Researcher: The target is a sporulation protein from Bacillaceae: MLLRKWMSRLGIGAAKIDLVLDSEIYKQGDVINGRYDIYGGTIEQKLKRIESDLVQTLNGKETHILNNCIYTASTVMAEENRAISFKCRLPEQLPLTDEKTTYKFVTKLIFENGTDSLDHDEIRVIPQ

The starting antibody Fv, its heavy (HC) and light (LC) chains each numbered sequentially, is: VH: QVQLQQWGAGLLKPSETLSLTCAVYGGSLSNQFWSWIRQPPGKGLEWIGEIDDSGGTNYNPSLKSRVTMSVDTSKNQFSLKVSSVTAADTAVYFCARENNIGLGFDVWGKGTTVTVSS VL: QSVLTQPPSASGTPGQRVSISCSGSSSNILGEFVWWYQQLPGTAPKLLIFDNGGRPSGVPDRFSGSKSGTSASLAISGLRSEDEADYYCAATDSSGTVWVFGTGTKVTVL

Co-folded model of the target and the binder:
């Protein structure tokens, strides 16, 4: 029991998150629909907040374009699977994906014990 | 901490146009969806529609022919118009924020009572 | 027409557990997610439960939600006099774009 809790505080056997989107390719100004699938780890963990940002990388420099955060008092039970809904709109004047410009959603589960889980989901932005 | 303040004319005659405005404080209209929801006296909640900061809308199909929503990003406000009102449009009207992650309508205005008289 | 049906009323004494059901019609709703709202007399609704069973920060843990198939449930354990309110479930239709509220349940604390 203590070893599993200690390992979870180091991120070993912690809950995981995966963003499931309705597409991999979006036009500027599109509404993105999706869900976060949360997979419980080896122990129960009390979720404090979820952060999910759209991150642009332009010539190696990362900029957070869309910032989303919620606070919750939910518990993720050991080995529990649950989902959280997601919906956002891309800016209409968002630079297109090319060799120098890429986009990803970076999602972070933050637990009360100070651990977190991280997920990255790449998307491509095309013209309207 | 986001707060919503709403206003508009509360007494209308049949066939007039209802017009309500909601101002957003402590946050931005950007990257969010914004809704109007109404509640007739002694009855339940009815979703009217949503708008985003680009002016994109989705409306309740039962009301779509009479509803127009708009956004003014320079004032951090969004608005509702309902044309050709009747007594059936008498309700308390709420504005609300639809959160992008999971929370649904997590912030609400205090409501504006609209009465349609004969 | 999309409908989320709730019992019109429910009651209990202080300390009891009260449960409220929310059922979707076969044609449209209770996709993946159900929300619950509390409306105290004379006030705007307040989010109580999101995404079937999530609790926003600040909502007491005596409120819990669950969903199975086309039916969802809100439970209030340790009932208190301040829980006397109207409760609404909500969901989106099959398209995911149209919000629908339940018919509402008045909870009375005896």
């Amino acid at each position: 029991m203590l070893l599993r809790k200690w390992m979870s505080r180091l991120g070993i056997g912690a809950a995981k998150i995966d963003l499931v989107l309705d597409s991999e390719i979006y036009k500027q100004g599109d509404v993105i629909n999706g869900r976060y699938d949360i997979y419980g780890g080896t122990i129960e963990q009390k979720l404090k907040r979820i952060e999910s940002d759209l991150v642009q990388t332009l010539n190696g420099k990362e900029t957070h374009i869309l910032n989303n955060c919620i606070y919750t008092a939910s518990t993720v039970m050991a080995e529990e699977n649950r989902a959280i809904s997601f919906k956002c709109r891309l800016p209409e004047q968002l630079p297109l994906t090319d060799e120098k410009t890429t986009y990803k959603f970076v999602t972070k589960l933050i637990f009360e014990n100070g651990t977190d889980s991280l997920d990255h989901d790449e998307i491509r932005v095309i013209p309207q | 901490q986001v707060q919503l303040q709403q206003w508009g004319a509360g007494l209308l005659k049949p066939s007039e146009t209802l017009s309500l405005t909601c101002a957003v404080y402590g946050g931005s209209l950007s990257n969010q969806f914004w809704s109007w929801i109404r509640q007739p006296p002694g009855k339940g909640l009815e979703w009217i529609g949503e708008i985003d900061d680009s002016g994109g809308t989705n409306y309740n199909p039962s009301l779509k022919s009479r509803v127009t929503m708009s956004v003014d990003t320079s004032k951090n406000q969004f608005s509702l118009k309902v044309s050709s009102v009747t007594a059936a449009d008498t309700a308390v009207y709420f504005c609300a924020r639809e959160n992008n992650i999971g929370l649904g309508f997590d912030v609400w205005g205090k409501g504006t009572t609209v009465t349609v008289s004969s | 027409q999309s409908v989320l049906t709730q019992p019109p009323s429910a009651s209990g004494t202080p300390g009891q557990r009260v449960s409220i059901s929310c059922s979707g019609s076969s044609s449209n709703i209770l996709g993946e997610f159900v929300w619950w709202y509390q409306q105290l007399p004379g006030t705007a609704p307040k989010l109580l439960i999101f995404d079937n069973g999530g609790r926003p920060s600040g909502v007491p843990d005596r409120f819990s939600g669950s969903k199975s198939g086309t039916s969802a449930s809100l439970a209030i354990s340790g009932l208190r006099s301040e829980d006397e309110a109207d409760y609404y479930c909500a969901a989106t239709d099959s398209s995911g774009t149209v919000w629908v509220f339940g018919t509402g349940t008045k909870v009375t604390v005896l």

Modeller: However plausible, the structures and binding effects here are computed, not measured.

Researcher: LC Asp51 rests against target Ile84 and Ser85, hydrogen-bonding to the serine's side chain and backbone. What does LC Asp51Ser do?

Modeller: Predicted binding is about the same, so aspartate stays. Serine keeps the backbone bond and the Ile84 contact, suggesting the charge is dispensable.

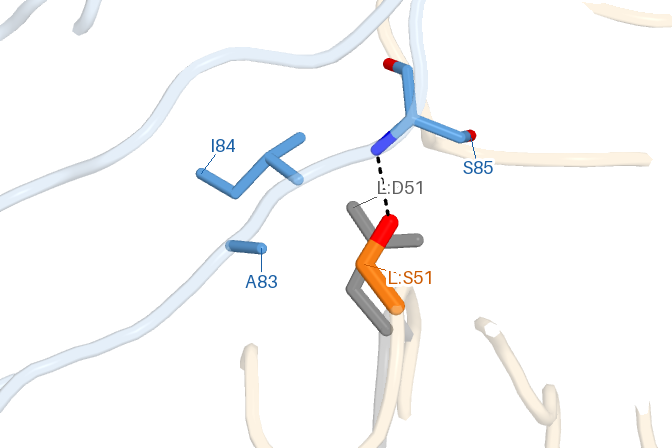
LC Asp51Ser, old side chain gray and new orange, with target Ile84 and Ser85 in blue. Dashes in these pictures mark polar contacts in a single prediction; the text follows the consensus of the predictions, so the two can differ.

Researcher: What about LC Asp51Ala with LC Glu32Asp, where glutamate forms a salt bridge to target Arg35?

Modeller: This mutant is expected to be a much weaker binder, and no reliable pose emerges. Alanine's side chain cannot hydrogen-bond, and the shorter acid may not reach Arg35; either could matter.

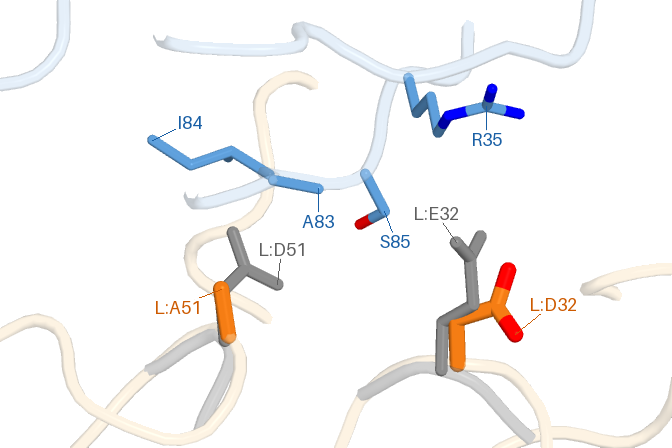
LC Asp51Ala and Glu32Asp near target Arg35 and Ser85.

Researcher: Framework residue LC Phe50 lies against target Ile70 and Thr72. And LC Phe50Trp?

Modeller: Predicted stability hardly moves, so phenylalanine remains. The larger ring also reaches target Ile84, but LC Arg55 loses a backbone bond to target Ala73, perhaps offsetting that.

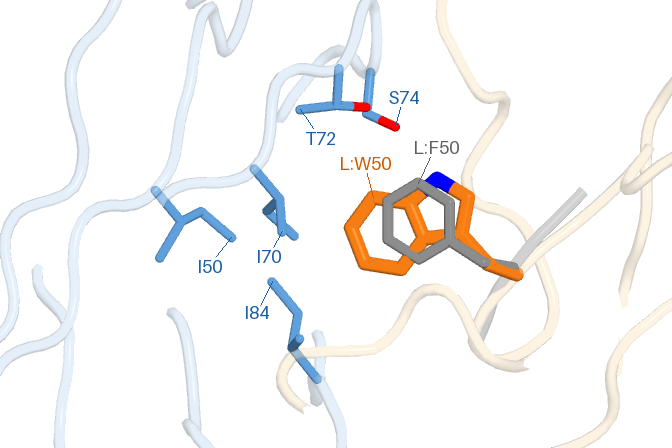
LC Phe50Trp among target Ile70, Thr72 and Ile84.

Researcher: Take HC Phe33Ile and Asn99Trp with LC Asp51Ile and Gly54Thr. The phenylalanine contacts target Val31, Lys87 and Cys88; the asparagine grazes target Ile70, and the glycine target Ser74.

Modeller: Together they are predicted to destabilize the complex greatly. With no dependable pose, no single swap can be blamed.

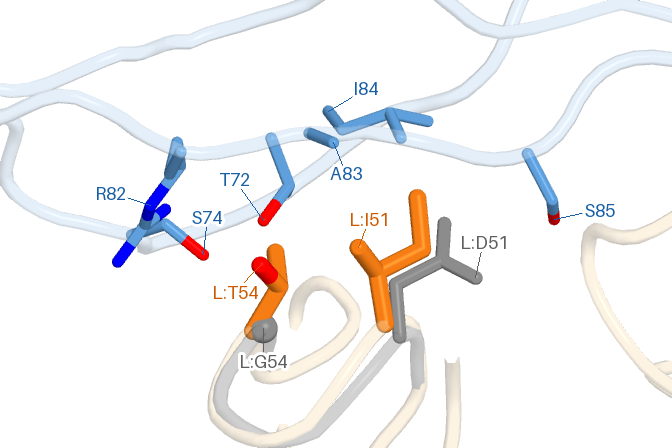
LC Asp51Ile and Gly54Thr, overlaid on the earlier pose, near target Ser74 and Ser85.

Researcher: LC Gly96, in CDR-L3, has no lasting target contact. What comes of LC Gly96Phe?

Modeller: It is expected to be a much stronger binder and becomes the running best. Phenylalanine settles against target Ser85 and Lys87, and its backbone hydrogen-bonds to Lys87. The ring probably buries open surface, including lysine's hydrocarbon stem.

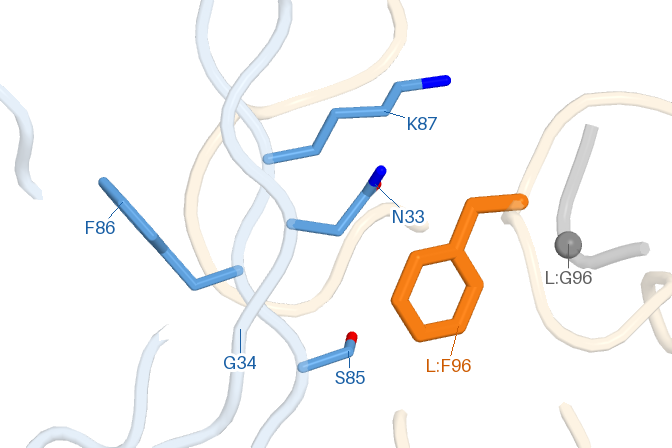
LC Gly96Phe beside target Ser85 and Lys87.

Researcher: Now HC Glu98Gln, Asn100Ser and Leu103Gly with LC Glu32Pro? On the target, HC Glu98 pairs with Lys87, HC Asn100 contacts Asn68 and Lys87's backbone, HC Leu103 covers Ser85 through Lys87, and LC Glu32 now only brushes Arg35.

Modeller: Binding is expected to be comparable, and the running best holds. Serine preserves the backbone pairing and bonds to target Asn68, possibly compensating for the lost salt bridge and leucine packing.

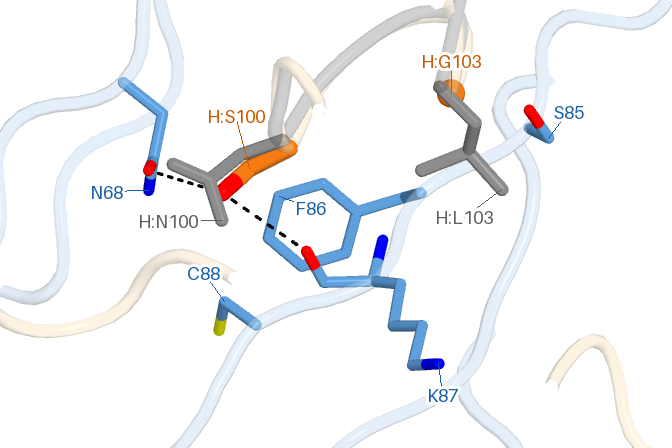
HC Asn100Ser and Leu103Gly with target Asn68, Ser85 and Lys87.

Researcher: Consider HC Asn31Pro, Ile101Lys and Gly102Met with LC Asp51Asn. HC Asn31 meets target Leu66 through Asn68, HC Ile101 nestles among target Tyr36, Ile50, Ile70 and Phe86, and HC Gly102 pairs backbones with target Ser85.

Modeller: A far weaker binder is expected, with no trustworthy pose. Charge in a hydrophobic pocket or crowding at the glycine could explain it, though neither is isolated.

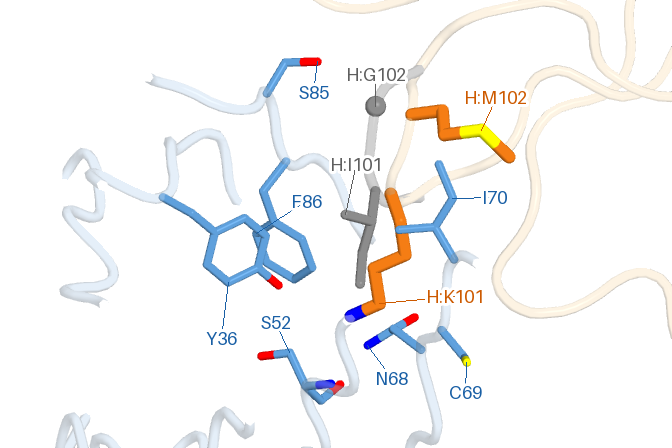
HC Ile101Lys and Gly102Met, overlaid on the earlier pose, near target Tyr36, Ser85 and Phe86.

Researcher: And HC Asn100Glu with LC Asp51Leu, replacing residues bonded to target Lys87 and Ser85 respectively?

Modeller: The pair is predicted to destabilize the complex severely, leaving its geometry uncertain. Leucine's side chain cannot make aspartate's hydrogen bonds, but the glutamate may also contribute.

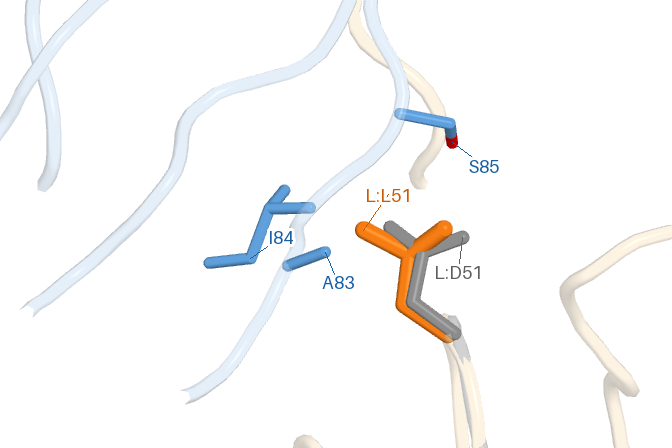
LC Asp51Leu, overlaid on the earlier pose, by target Ile84 and Ser85.

Researcher: HC Gly56 skims target Arg89, and LC Gly53 skims target Ser74 and Arg82. How do HC Gly56Ser and LC Gly53Asn fare?

Modeller: They are predicted to stabilize the complex, and both join the running best. The asparagine hydrogen-bonds to target Arg82 through backbone and side chain, while the serine finds no steady partner. The Arg82 bonds may explain the gain, though the swaps are not separated.

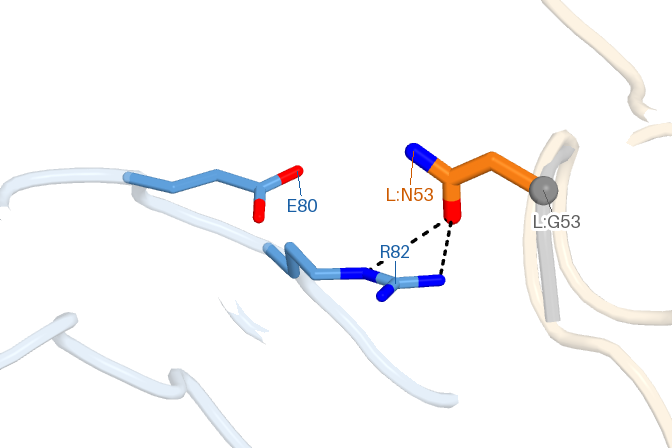
LC Gly53Asn near target Glu80 and Arg82.

Researcher: What of HC Phe33Tyr, Ser54Arg, Asn99Thr and Asn100Arg? In order, the old residues touch target Lys87 and Cys88, graze Arg89 and Glu92, bond to Cys69's backbone, and contact Asn68 and Lys87.

Modeller: This mutant is expected to be a much weaker binder. Tyrosine bonds to target Arg89, but threonine loses the Cys69 bond and HC Arg100 the Asn68 packing. Added arginines may also be repelled by target Lys87 and Arg89.

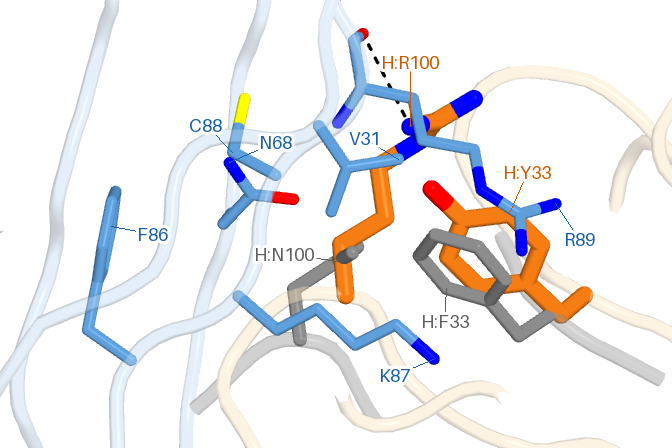
HC Asn100Arg and Phe33Tyr with target Asn68, Lys87 and Arg89.

Researcher: HC Ser30 has no persistent target contact. Does HC Ser30Asn matter?

Modeller: The swap is predicted to be neutral and is not kept. Asparagine finds no regular partner either.

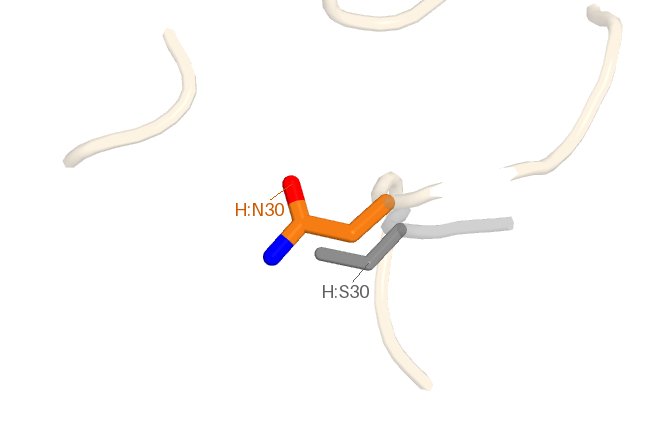
HC Ser30Asn, with no target residue close enough to draw.

Researcher: How about LC Asp51His, at the target Ser85 contact, with LC Pro56Val, where proline lightly touches target Tyr71 through Ala73?

Modeller: They are predicted to destabilize the complex sharply, and no convincing pose results. Histidine may fit poorly against Ser85, or losing proline may loosen the loop.

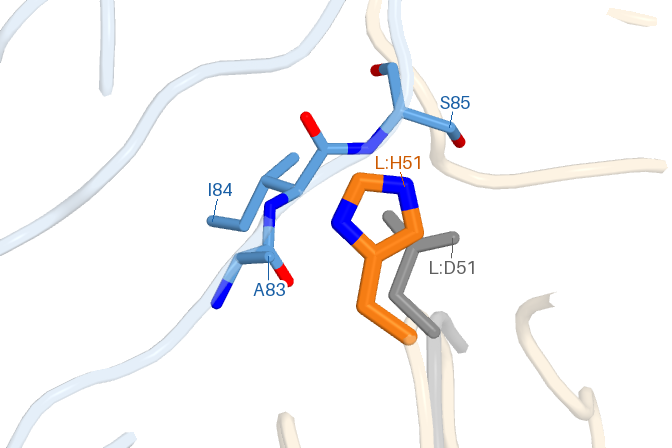
LC Asp51His, overlaid on the earlier pose, by target Ile84 and Ser85.

Researcher: LC Phe96 now lies against target Asn33, Ser85 and Lys87. What happens on reverting it, LC Phe96Gly?

Modeller: A much weaker binder is expected, so phenylalanine stays. Glycine holds none of those contacts, and the bridge from LC Glu32 to target Arg35 also goes, suggesting the ring steadies the wider interface.

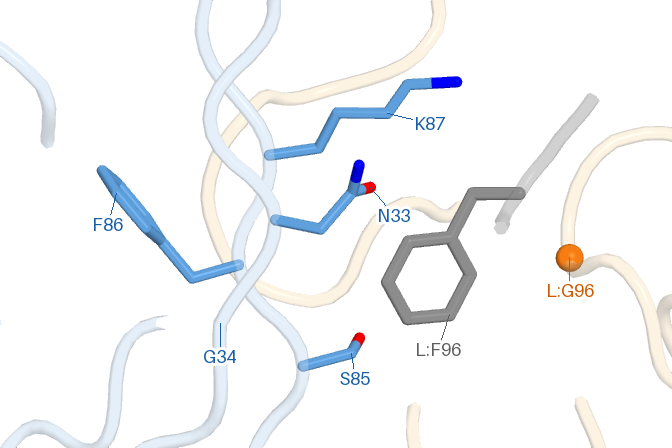
LC Phe96Gly beside target Asn33, Ser85 and Lys87.

Researcher: And HC Gly104Ala with LC Gly54Asn, Asp93Asn and Ser95Gly? LC Gly54 brushes target Ser74 and Arg82, LC Ser95 brushes target Asn33, and the others lack steady contacts.

Modeller: The set is predicted to stabilize the complex and enters the running best. LC Asn54 bonds to target Arg82 and Ala83's backbone and leans on Ile84, while the LC Gly95 backbone bonds to target Asn33. The other two remain out of steady contact. The new bonds plausibly help, but no swap earns individual credit.

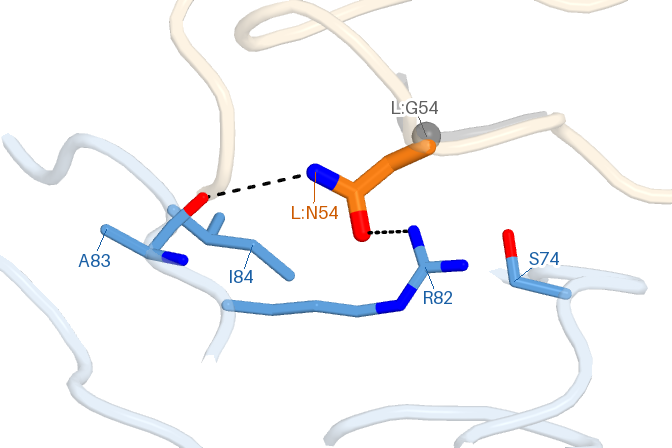
LC Gly54Asn with target Arg82, Ala83 and Ile84.

Researcher: What about HC Asn100Trp and Ile101Ser with LC Asn53Gln and Asn54Lys? The HC pair contacts target Asn68, Lys87 and the hydrophobic pocket; both LC asparagines bond to target Arg82.

Modeller: The mutant is expected to be a far weaker binder and cannot be placed reliably. Serine may underfill the pocket, tryptophan may crowd its neighbours, and lysine may repel Arg82.

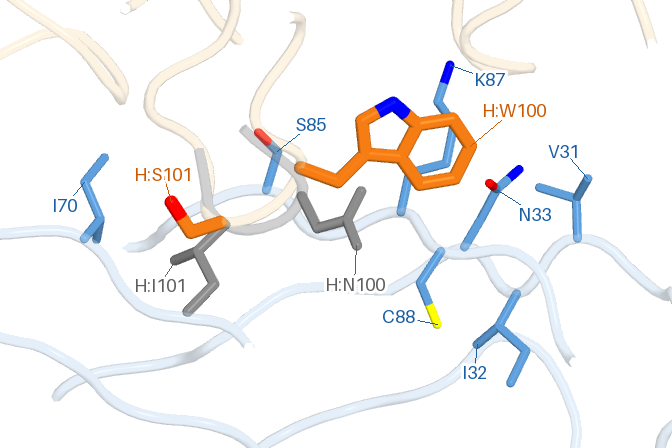
HC Ile101Ser and Asn100Trp, overlaid on the earlier pose, near target Ile70 and Lys87.

Researcher: Suppose that pocket gets HC Ile101Phe, alongside LC Phe50Arg, where the old ring contacts target Ile70 and Ile84?

Modeller: That is predicted to destabilize the complex. HC Phe101 shifts from target Tyr36, Ile50 and Ile70 toward Leu66, Cys88 and Phe105, and the arginine scarcely reaches the isoleucines. Either change in hydrophobic packing could be responsible.

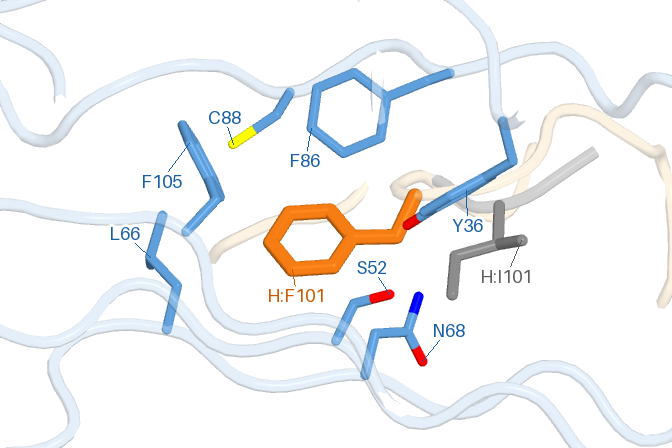
HC Ile101Phe among target Tyr36, Leu66, Phe86 and Phe105.

Researcher: HC Phe33 contacts target Lys87 and Cys88, and HC Asp52 forms a salt bridge with target Arg89. What do HC Phe33Tyr and Asp52Glu do?

Modeller: Expected binding is essentially unchanged, so neither is adopted. The Lys87 packing and the salt bridge survive, which perhaps suffices even though HC Ser54 and Ser56 lose their bonds to target Arg89.

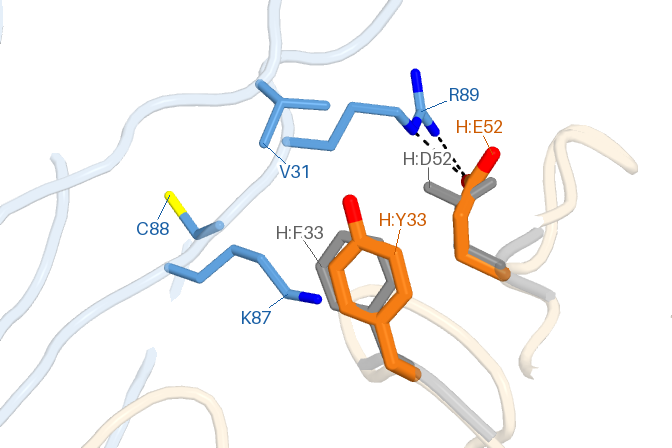
HC Phe33Tyr and Asp52Glu with target Lys87 and Arg89.

Researcher: Which design is best overall?

Modeller: The one carrying HC Gly56Ser and Gly104Ala with LC Gly53Asn, Gly54Asn, Asp93Asn, Ser95Gly and Gly96Phe. It is expected to be a much stronger binder than the start, and its modelled interface is confident: VH: QVQLQQWGAGLLKPSETLSLTCAVYGGSLSNQFWSWIRQPPGKGLEWIGEIDDSGSTNYNPSLKSRVTMSVDTSKNQFSLKVSSVTAADTAVYFCARENNIGLAFDVWGKGTTVTVSS VL: QSVLTQPPSASGTPGQRVSISCSGSSSNILGEFVWWYQQLPGTAPKLLIFDNNNRPSGVPDRFSGSKSGTSASLAISGLRSEDEADYYCAATNSGFTVWVFGTGTKVTVL

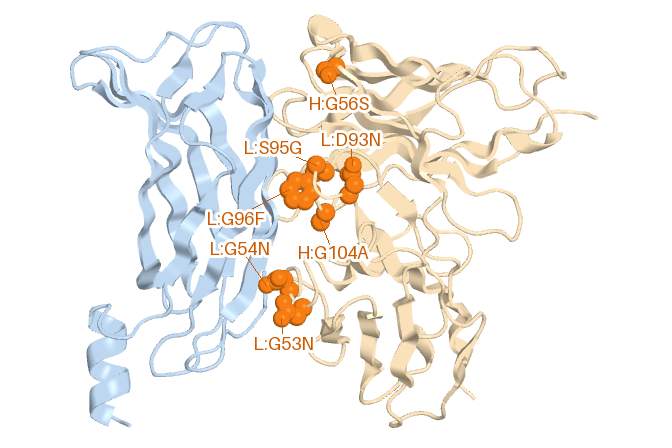
The final complex, target pale blue and binder pale orange, with changed side chains as orange spheres.

Researcher: What does this target want from a binder?

Modeller: The predictions favor covering the target strand from Arg82 to Arg89. The clearest case is phenylalanine at LC 96, against target Ser85 and Lys87. Combined swaps suggest keeping HC Ile101 in the hydrophobic pocket, small residues at HC 100 and 102 for backbone pairing, an aromatic at LC 50, and asparagines at LC 53 and 54 facing target Arg82. LC 51 accepts aspartate or serine; every other replacement comes with further swaps and a large predicted loss.

Acids at HC 50, 52 and 98 and LC 32 complement target Lys87, Arg89 and Arg35, though not every bridge appears essential. The predictions argue against removing the LC 96 ring and, less directly, against positive charge near those basic residues, polar side chains at HC 101, and bulk at HC 100 or LC 51.